Engineer: The target is the terminase small subunit from Plymouthvirus: MSKTQTKMELVDTSESTEFKKTRMKEVRAMVSNALKKNRRIDLMDFTGTDIPRVMVALQDEVMDARNRHAKATKHISSAKQTVNIILPVVESVMETQAMHIQKLEAELEIQSERVEDAHEYSISLHQENEKLRNTVDMLR

The starting minibinder is: SEEEEEEEDEEIEREYESALDILDALEEALGQYSSPQAQEIRRQIRRFKRFVRRLQEELRRSRRRRR

The predicted pose of the binder on its target:
Amino acid sequence: MSKTQTKMELVDTSESTEFKKTRMKEVRAMVSNALKKNRRIDLMDFTGTDIPRVMVALQDEVMDARNRHAKATKHISSAKQTVNIILPVVESVMETQAMHIQKLEAELEIQSERVEDAHEYSISLHQENEKLRNTVDMLR
Amino acid sequence: SEEEEEEEDEEIEREYESALDILDALEEALGQYSSPQAQEIRRQIRRFKRFVRRLQEELRRSRRRRR
């Protein structure tokens, strides 16, 4: 068992294993279609938790393309060895990024709440300032 | 055949370019966040773009040698 696999899955437990598999397939298909048709992806179709899935899909498609080229120009064994060394590193980075994005989304929600609270407080201070101004005007 | 090989290389070139375009869009979307975490993710995207660009260069060198 890899050192990161079990902990990364535990961090992502808010999504079911079945949903993660289904969503990864959907994202992979969207990316593959965009690459084959030279079209842009509509980012409105993705949530923040999908960004690591898009990155994994892109890595997979880029490596597939490289493998097709390497097959034409050199022996498969050399390209296969390179992929085996690099792919686990990229997968580890993507899992770490998924964790960071989830934390950023949670932090954004907290900061959004804090901004809303500060705005409400600012309105309250403005209302009190108006009351104090009116009081001062009445004493003049 | 030589024509099929050239068509395959052109398709691979377009796939690399499309991947770079998608990475640019992701990087731009993440640019809305100023946090250190968002900046780190953007740095990882730039590293991946450099990797894809190296693959593009490798393909272009390979195509020149075949001519």
């Amino acid at each position: 068992m890899s050192k990161t696999q079990t902990k990364m899955e535990l961090v992502d437990t808010s999504e079911s294993t079945e949903f993660k598999k289904t969503r990864m397939k959907e994202v992979r298909a969207m990316v593959s279609n965009a690459l084959k048709k030279n079209r842009r992806i509509d980012l409105m179709d993705f949530t923040g938790t999908d960004i690591p899935r898009v990155m994994v899909a892109l890595q997979d498609e880029v490596m597939d393309a490289r493998n097709r080229h390497a097959k034409a120009t050199k022996h498969i064994s050399s390209a296969k060895q390179t992929v085996n060394i690099i792919l686990p590193v990229v997968e580890s980075v993507m899992e770490t990024q998924a964790m960071h994005i989830q934390k950023l989304e949670a932090e954004l929600e907290i900061q959004s709440e804090r901004v809303e609270d500060a705005h409400e407080y600012s309105i309250s201070l403005h209302q009190e300032n108006e009351k104090l101004r009116n009081t001062v005007d009445m004493l003049r | 055949s030589e024509e099929e090989e050239e068509e395959e290389d052109e398709e691979i070139e377009r796939e690399y370019e499309s991947a770079l375009d998608i990475l640019d869009a992701l990087e731009e979307a993440l640019g809305q966040y100023s946090s250190p975490q968002a900046q780190e993710i953007r740095r990882q995207i730039r590293r991946f773009k450099r990797f894809v660009r190296r693959l593009q260069e490798e393909l272009r060198r390979s195509r020149r040698r075949r001519r």

Where do they meet?

Analyst: The binder's two helices lie against a mostly helical site, covering the target's hydrophobic M55, L58 and V62 and reaching its polar R68 and H69. Every structure and outcome here is a computed prediction, with no laboratory measurement behind it.

Engineer: Does E5→I/L23→F make the binder stick better?

Analyst: No, predicted binding is far worse. In binder helix 1, E5 has no steady partner, while L23 rests on target M55 and L58. The variant has no reliable placement. Phenylalanine may crowd that patch, but neither change is isolated. The starting design remains the running best.

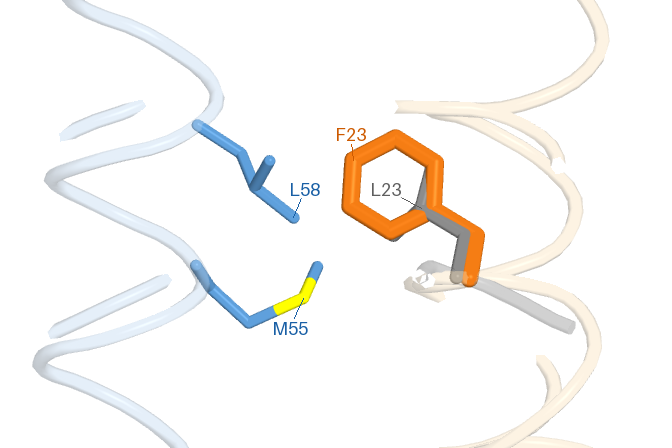
L23→F beside target M55 and L58, with the old side chain gray, the new one orange and target residues blue. Throughout, dashed lines are the polar contacts of just the one model drawn; the text goes by what most predictions agree on, which may be fewer bonds.

Engineer: How would E15→A/V52→L fare against the running best?

Analyst: Likely far worse. Alanine cannot keep helix 1's salt bridge to target R68, and leucine adds bulk where helix 2 meets target V62. Either could explain why the predicted placement becomes uncertain.

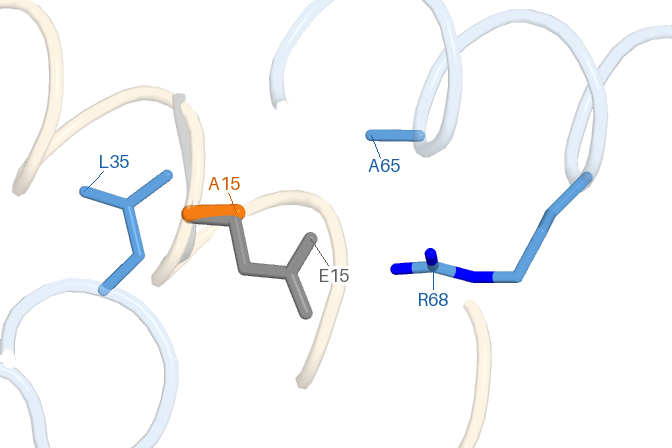
E15→A near target L35, A65 and R68.

Engineer: With I22→A/L55→A, is binding tightened or loosened?

Analyst: Greatly loosened, by the prediction. Binder I22 touches target I41 and L58, and binder L55 lies along target R66. Trimming both probably removes useful hydrophobic surface, though their separate effects are unknown.

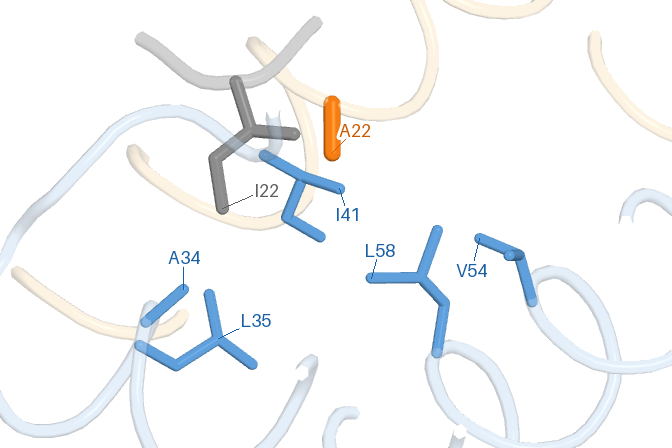
I22→A near target I41 and L58.

Engineer: Does I12→T reduce the binder's hold?

Analyst: Yes, the modelled hold is reduced. This helix 1 isoleucine nestles against target A65, R68 and H69. Threonine, smaller and polar, presumably covers them less well.

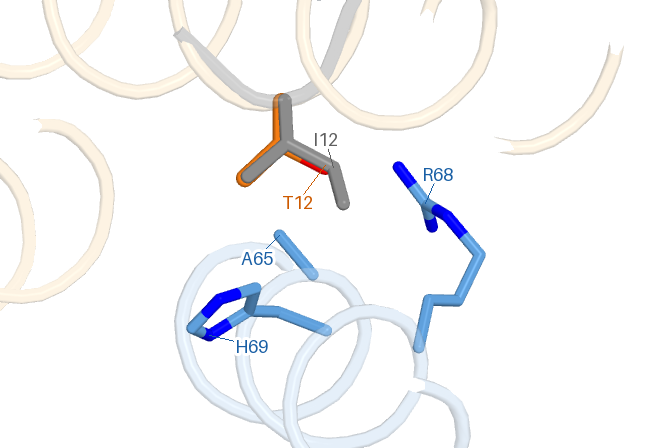
I12→T beside target A65, R68 and H69.

Engineer: Does I22→M help or hurt?

Analyst: It is predicted to hurt badly. Methionine is still hydrophobic, yet no clear binding mode emerges, suggesting that target I41 and L58 prefer isoleucine's compact, branched shape.

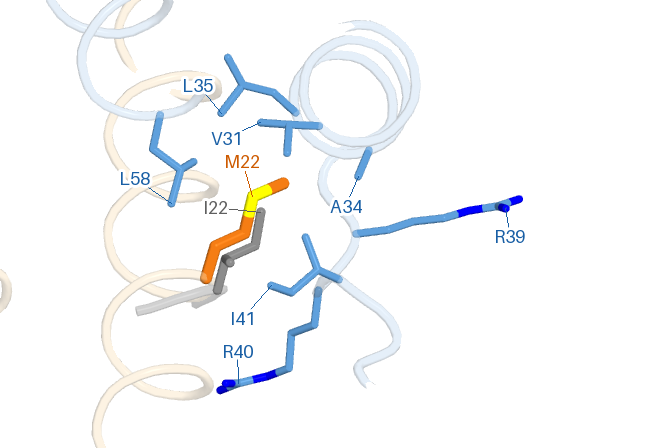
I22→M near target L35, I41 and L58.

Engineer: Does L59→V improve binding?

Analyst: No, computed binding is much worse. The helix 2 leucine leans on target H69. Valine may fall short of that ring, and it generally suits helices less well.

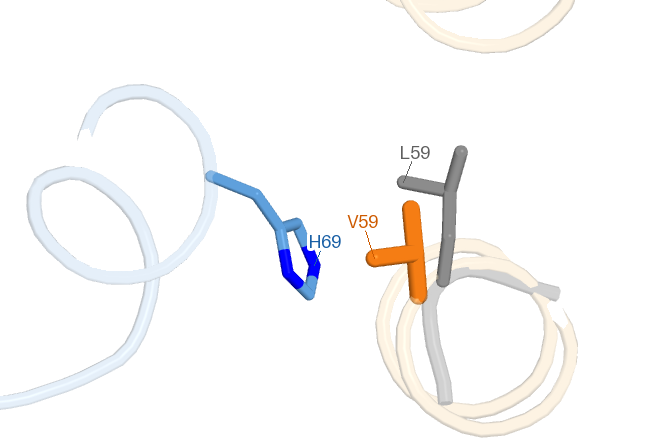
L59→V beside target H69.

Engineer: Were the binder to carry Y16→M, how would it fare?

Analyst: Far worse, the prediction says. The helix 1 tyrosine covers target A65, and a flexible methionine may be a poor substitute for a broad ring over so small a residue.

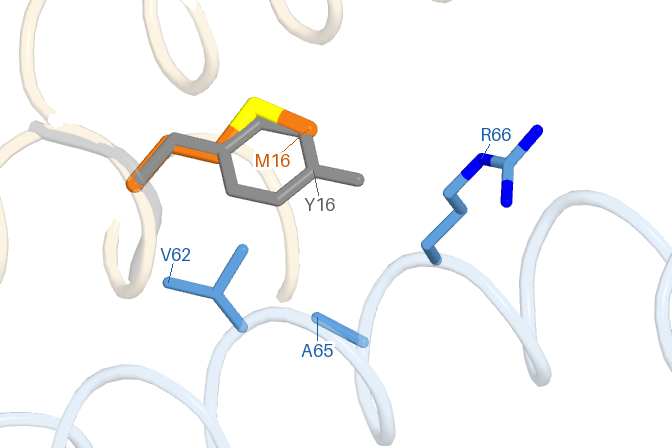
Y16→M near target V62, A65 and R66.

Engineer: Does L59→Q tighten or loosen binding?

Analyst: It is expected to loosen it sharply. Glutamine has the length to reach target H69, but its polar amide probably cannot reproduce leucine's nonpolar contact.

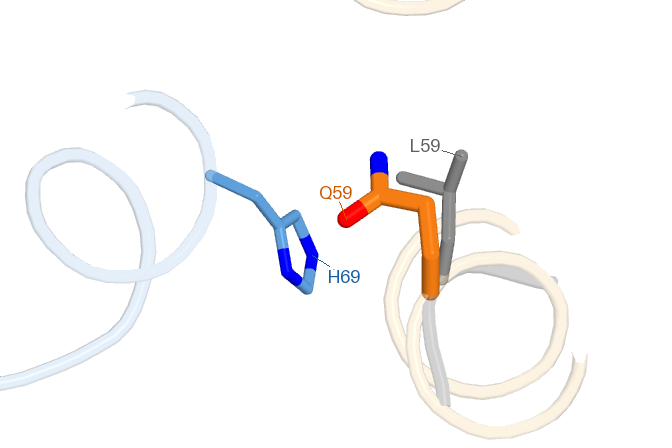
L59→Q beside target H69.

Engineer: Does A38→M/Q44→M weaken the hold?

Analyst: Yes, the predicted hold is far weaker. Neither helix 2 position has a steady target partner beforehand, and the variant cannot be placed reliably, so the contacts leave this unexplained.

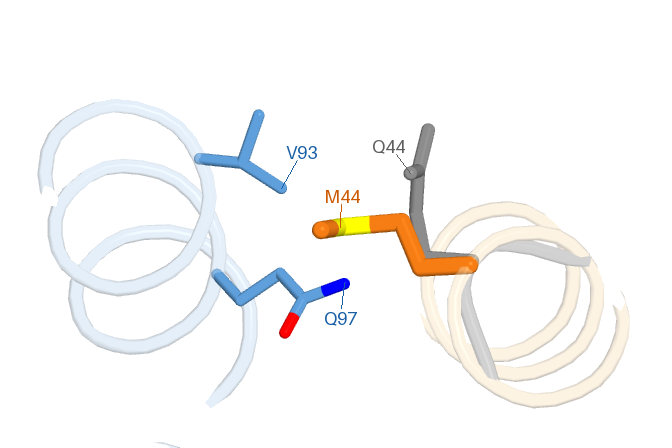
Q44→M with target V93 and Q97.

Engineer: Does E15→G help or hurt?

Analyst: It hurts greatly, as modelled. Glycine gives up the salt bridge to target R68 and also tends to destabilize helices, so both effects may contribute.

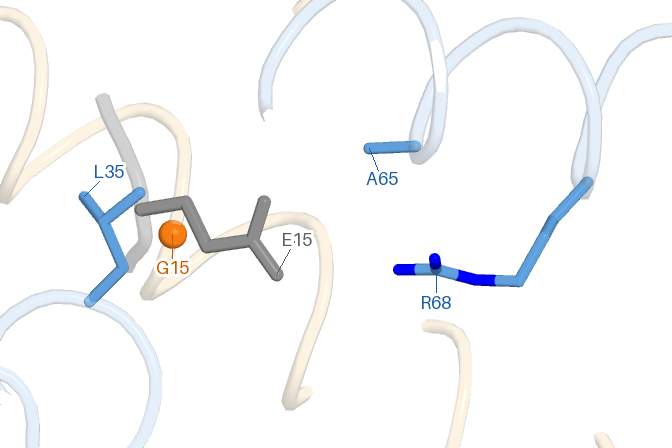
E15→G near target L35, A65 and R68.

Engineer: Does the binder stick better with L59→S?

Analyst: No, it is predicted to stick far worse. Small, polar serine offers target H69 little surface. Alongside valine and glutamine, this suggests the position needs both reach and hydrophobicity.

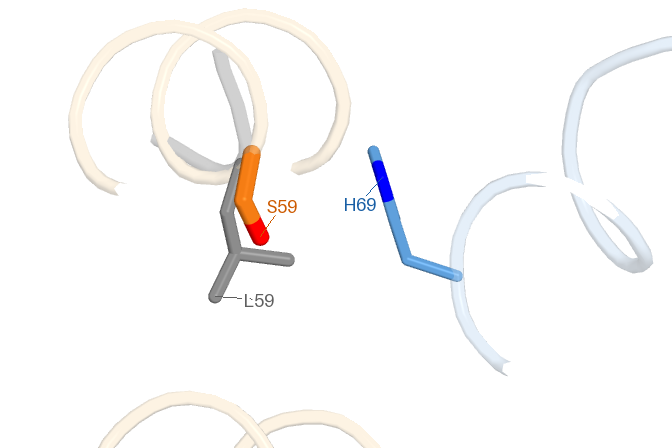
L59→S beside target H69.

Engineer: How would E15→N/S35→I compare with the running best?

Analyst: Likely much worse. Neutral asparagine cannot form the salt bridge with target R68, while binder S35 is a loop residue without a steady partner. The lost charge is a plausible cause, though this step cannot separate the changes.

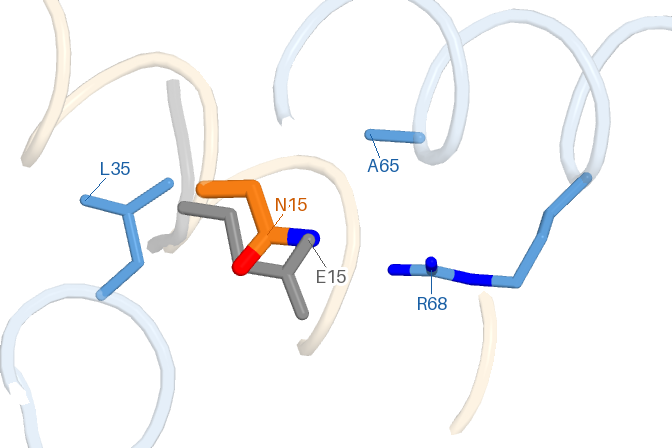
E15→N near target L35, A65 and R68.

Engineer: With F48→M, is binding tighter or looser?

Analyst: Looser, by the prediction. This helix 2 phenylalanine sits against target L58 and Q59, and with methionine the binder finds no dependable position. A flat, rigid ring probably covers that stretch of target helix better than a slender, mobile chain can. The running best is still the starting design.

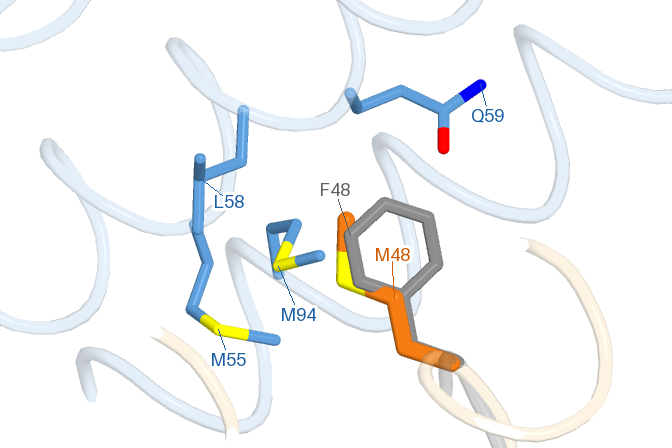
F48→M near target M55, L58 and Q59.

Engineer: Does S18→M reduce how well the binder holds on?

Analyst: No, the predicted hold becomes much firmer. The helix 1 serine touches only target L35, whereas methionine also reaches the target's loop residues N38 and R39. Its long, flexible side chain seems to fill space that serine leaves empty. Binder E15 also gains a salt bridge to target K36. This becomes the running best.

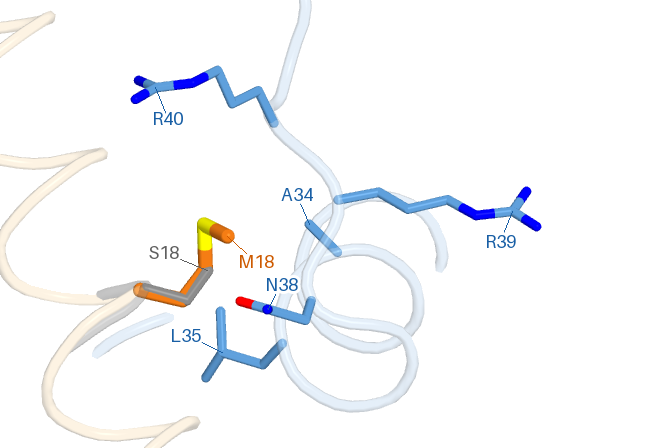
S18→M beside target L35, N38 and R39.

Engineer: Does Y16→I help or hurt?

Analyst: It is expected to hurt badly. The ring that lies over target A65 is gone, and no trustworthy arrangement of the two proteins emerges. Isoleucine and methionine are both hydrophobic, so a greasy side chain alone appears insufficient at this position.

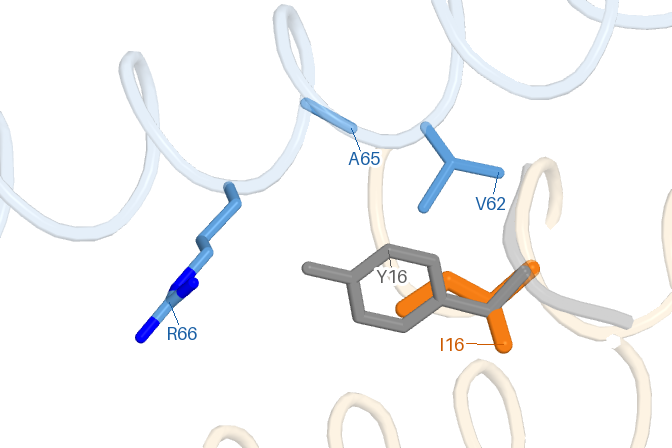
Y16→I near target V62, A65 and R66.

Engineer: Does R67→Q make the binder stick better?

Analyst: Yes, it improves predicted binding. This is the binder's last residue, in the tail beyond helix 2, and neither arginine nor glutamine keeps a steady contact with the target. The change removes a positive charge, and elsewhere binder M18 picks up target A34, but the contacts offer no direct explanation. Q67 joins M18 in the running best.

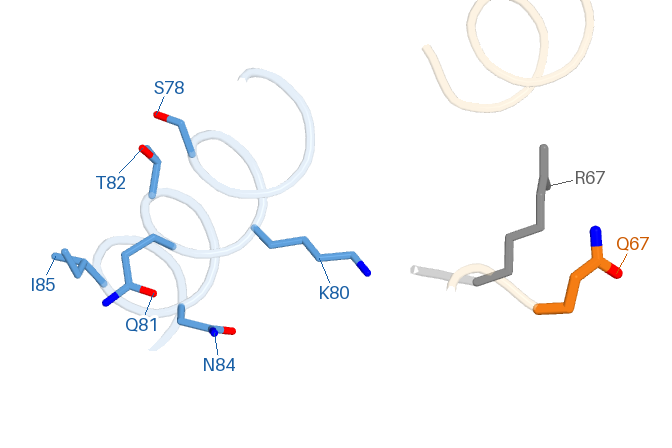
R67→Q with target K80, Q81 and N84.

Engineer: Were the binder to carry Y16→F, how would it fare?

Analyst: Likely far worse than the running best. Phenylalanine keeps the ring and touches target V62 and A65, but the modelled binder shifts. Binder E5 and binder R66 both lose target I76, and binder L26 loses target V54. Only the hydroxyl has been removed, and methionine and isoleucine lack it too, so the whole tyrosine side chain seems to matter for seating the binder. The contacts do not reveal what that hydroxyl does.

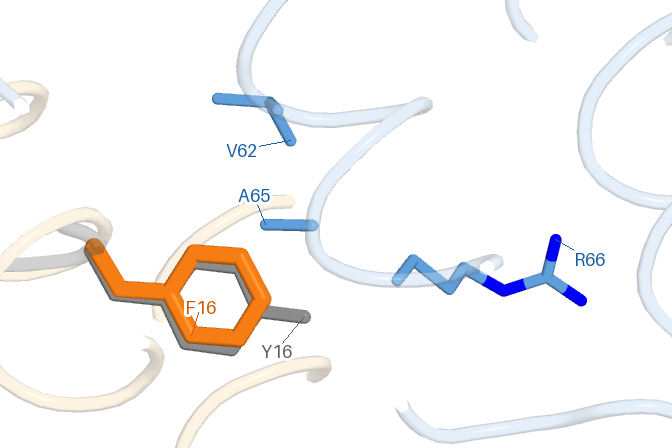
Y16→F beside target V62, A65 and R66.

Engineer: With E8→L/A25→Q, is binding tightened or loosened?

Analyst: Tightened, as computed. Both positions are in helix 1. Binder A25 touches only target L43, while glutamine lies against target R40, I41 and L43 and forms a hydrogen bond to the backbone of I41. An amide suits a loop like this, where backbone groups are often free to pair. Binder E8 only grazes target R68 in the running best, and leucine just brushes target R68 and A72.

Elsewhere, binder E11 gains a salt bridge to target R68, binder M18 gains contact with target R39, and binder D21 meets target R40. In exchange, binder E15, M18 and L23 lose their contacts with target L35, A34 and M55, respectively. The glutamine makes the more visible difference, but this step cannot assign the credit. Both changes are carried forward.

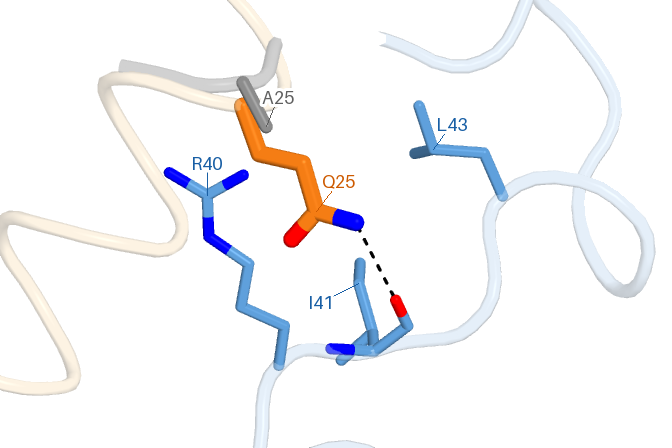
A25→Q beside target R40, I41 and L43.

Engineer: Does I12→L weaken the binder's hold?

Analyst: No, the predicted hold is about the same. Leucine keeps isoleucine's contacts with target A65 and H69 and adds target R66. The binder shifts, so that its E5 forms a salt bridge with target K80, its L8 rests on target A72, and its D9 hydrogen-bonds to target H69. However, binder E11 and E15 lose their salt bridges to target R68, and binder V52 leaves target V62. The gains and losses seem to cancel, and the running best keeps I12.

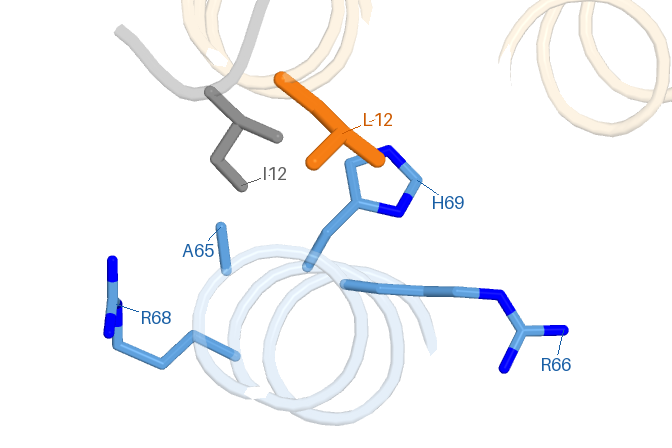
I12→L beside target A65, R66, R68 and H69.

Engineer: Which design is best overall?

Analyst: The one carrying E8→L/S18→M/A25→Q/R67→Q, which has a confidently modelled interface and is predicted to bind far better than the start. Its sequence is: SEEEEEELDEEIEREYEMALDILDQLEEALGQYSSPQAQEIRRQIRRFKRFVRRLQEELRRSRRRRQ

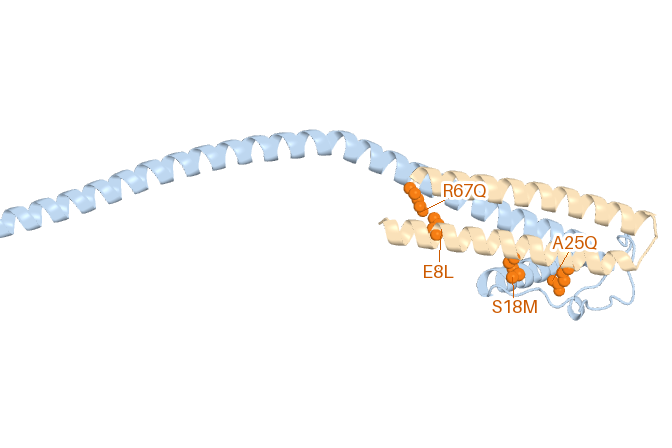
The whole final complex, with the target pale blue, the binder pale orange and the side chains that differ from the start as orange spheres.

Engineer: What does this target want from a binder?

Analyst: The predictions favor a closely fitted hydrophobic core: branched I22 against target I41 and L58, aromatic F48 against target L58 and Q59, and L59 against target H69. Binder position 16 favors tyrosine over target V62 and A65, with even phenylalanine falling far short. Binder position 12 accepts isoleucine or leucine, but does worse with threonine.

Around that core, they favor an acidic side chain at binder position 15 facing target R68, and side chains long enough to reach the target loop from N38 to I41. Methionine at binder position 18 is the clearest single gain. A hydrogen-bonding glutamine at 25 also looks useful, although it is only assessed together with leucine at 8, and glutamine at 67 helps for reasons the contacts do not show.

The predictions argue against shrinking the core residues, making them polar, or giving up the charge at binder position 15. They also argue against treating hydrophobic side chains as interchangeable: methionine helps where it replaces a small serine, but hurts in place of binder Y16, I22 or F48.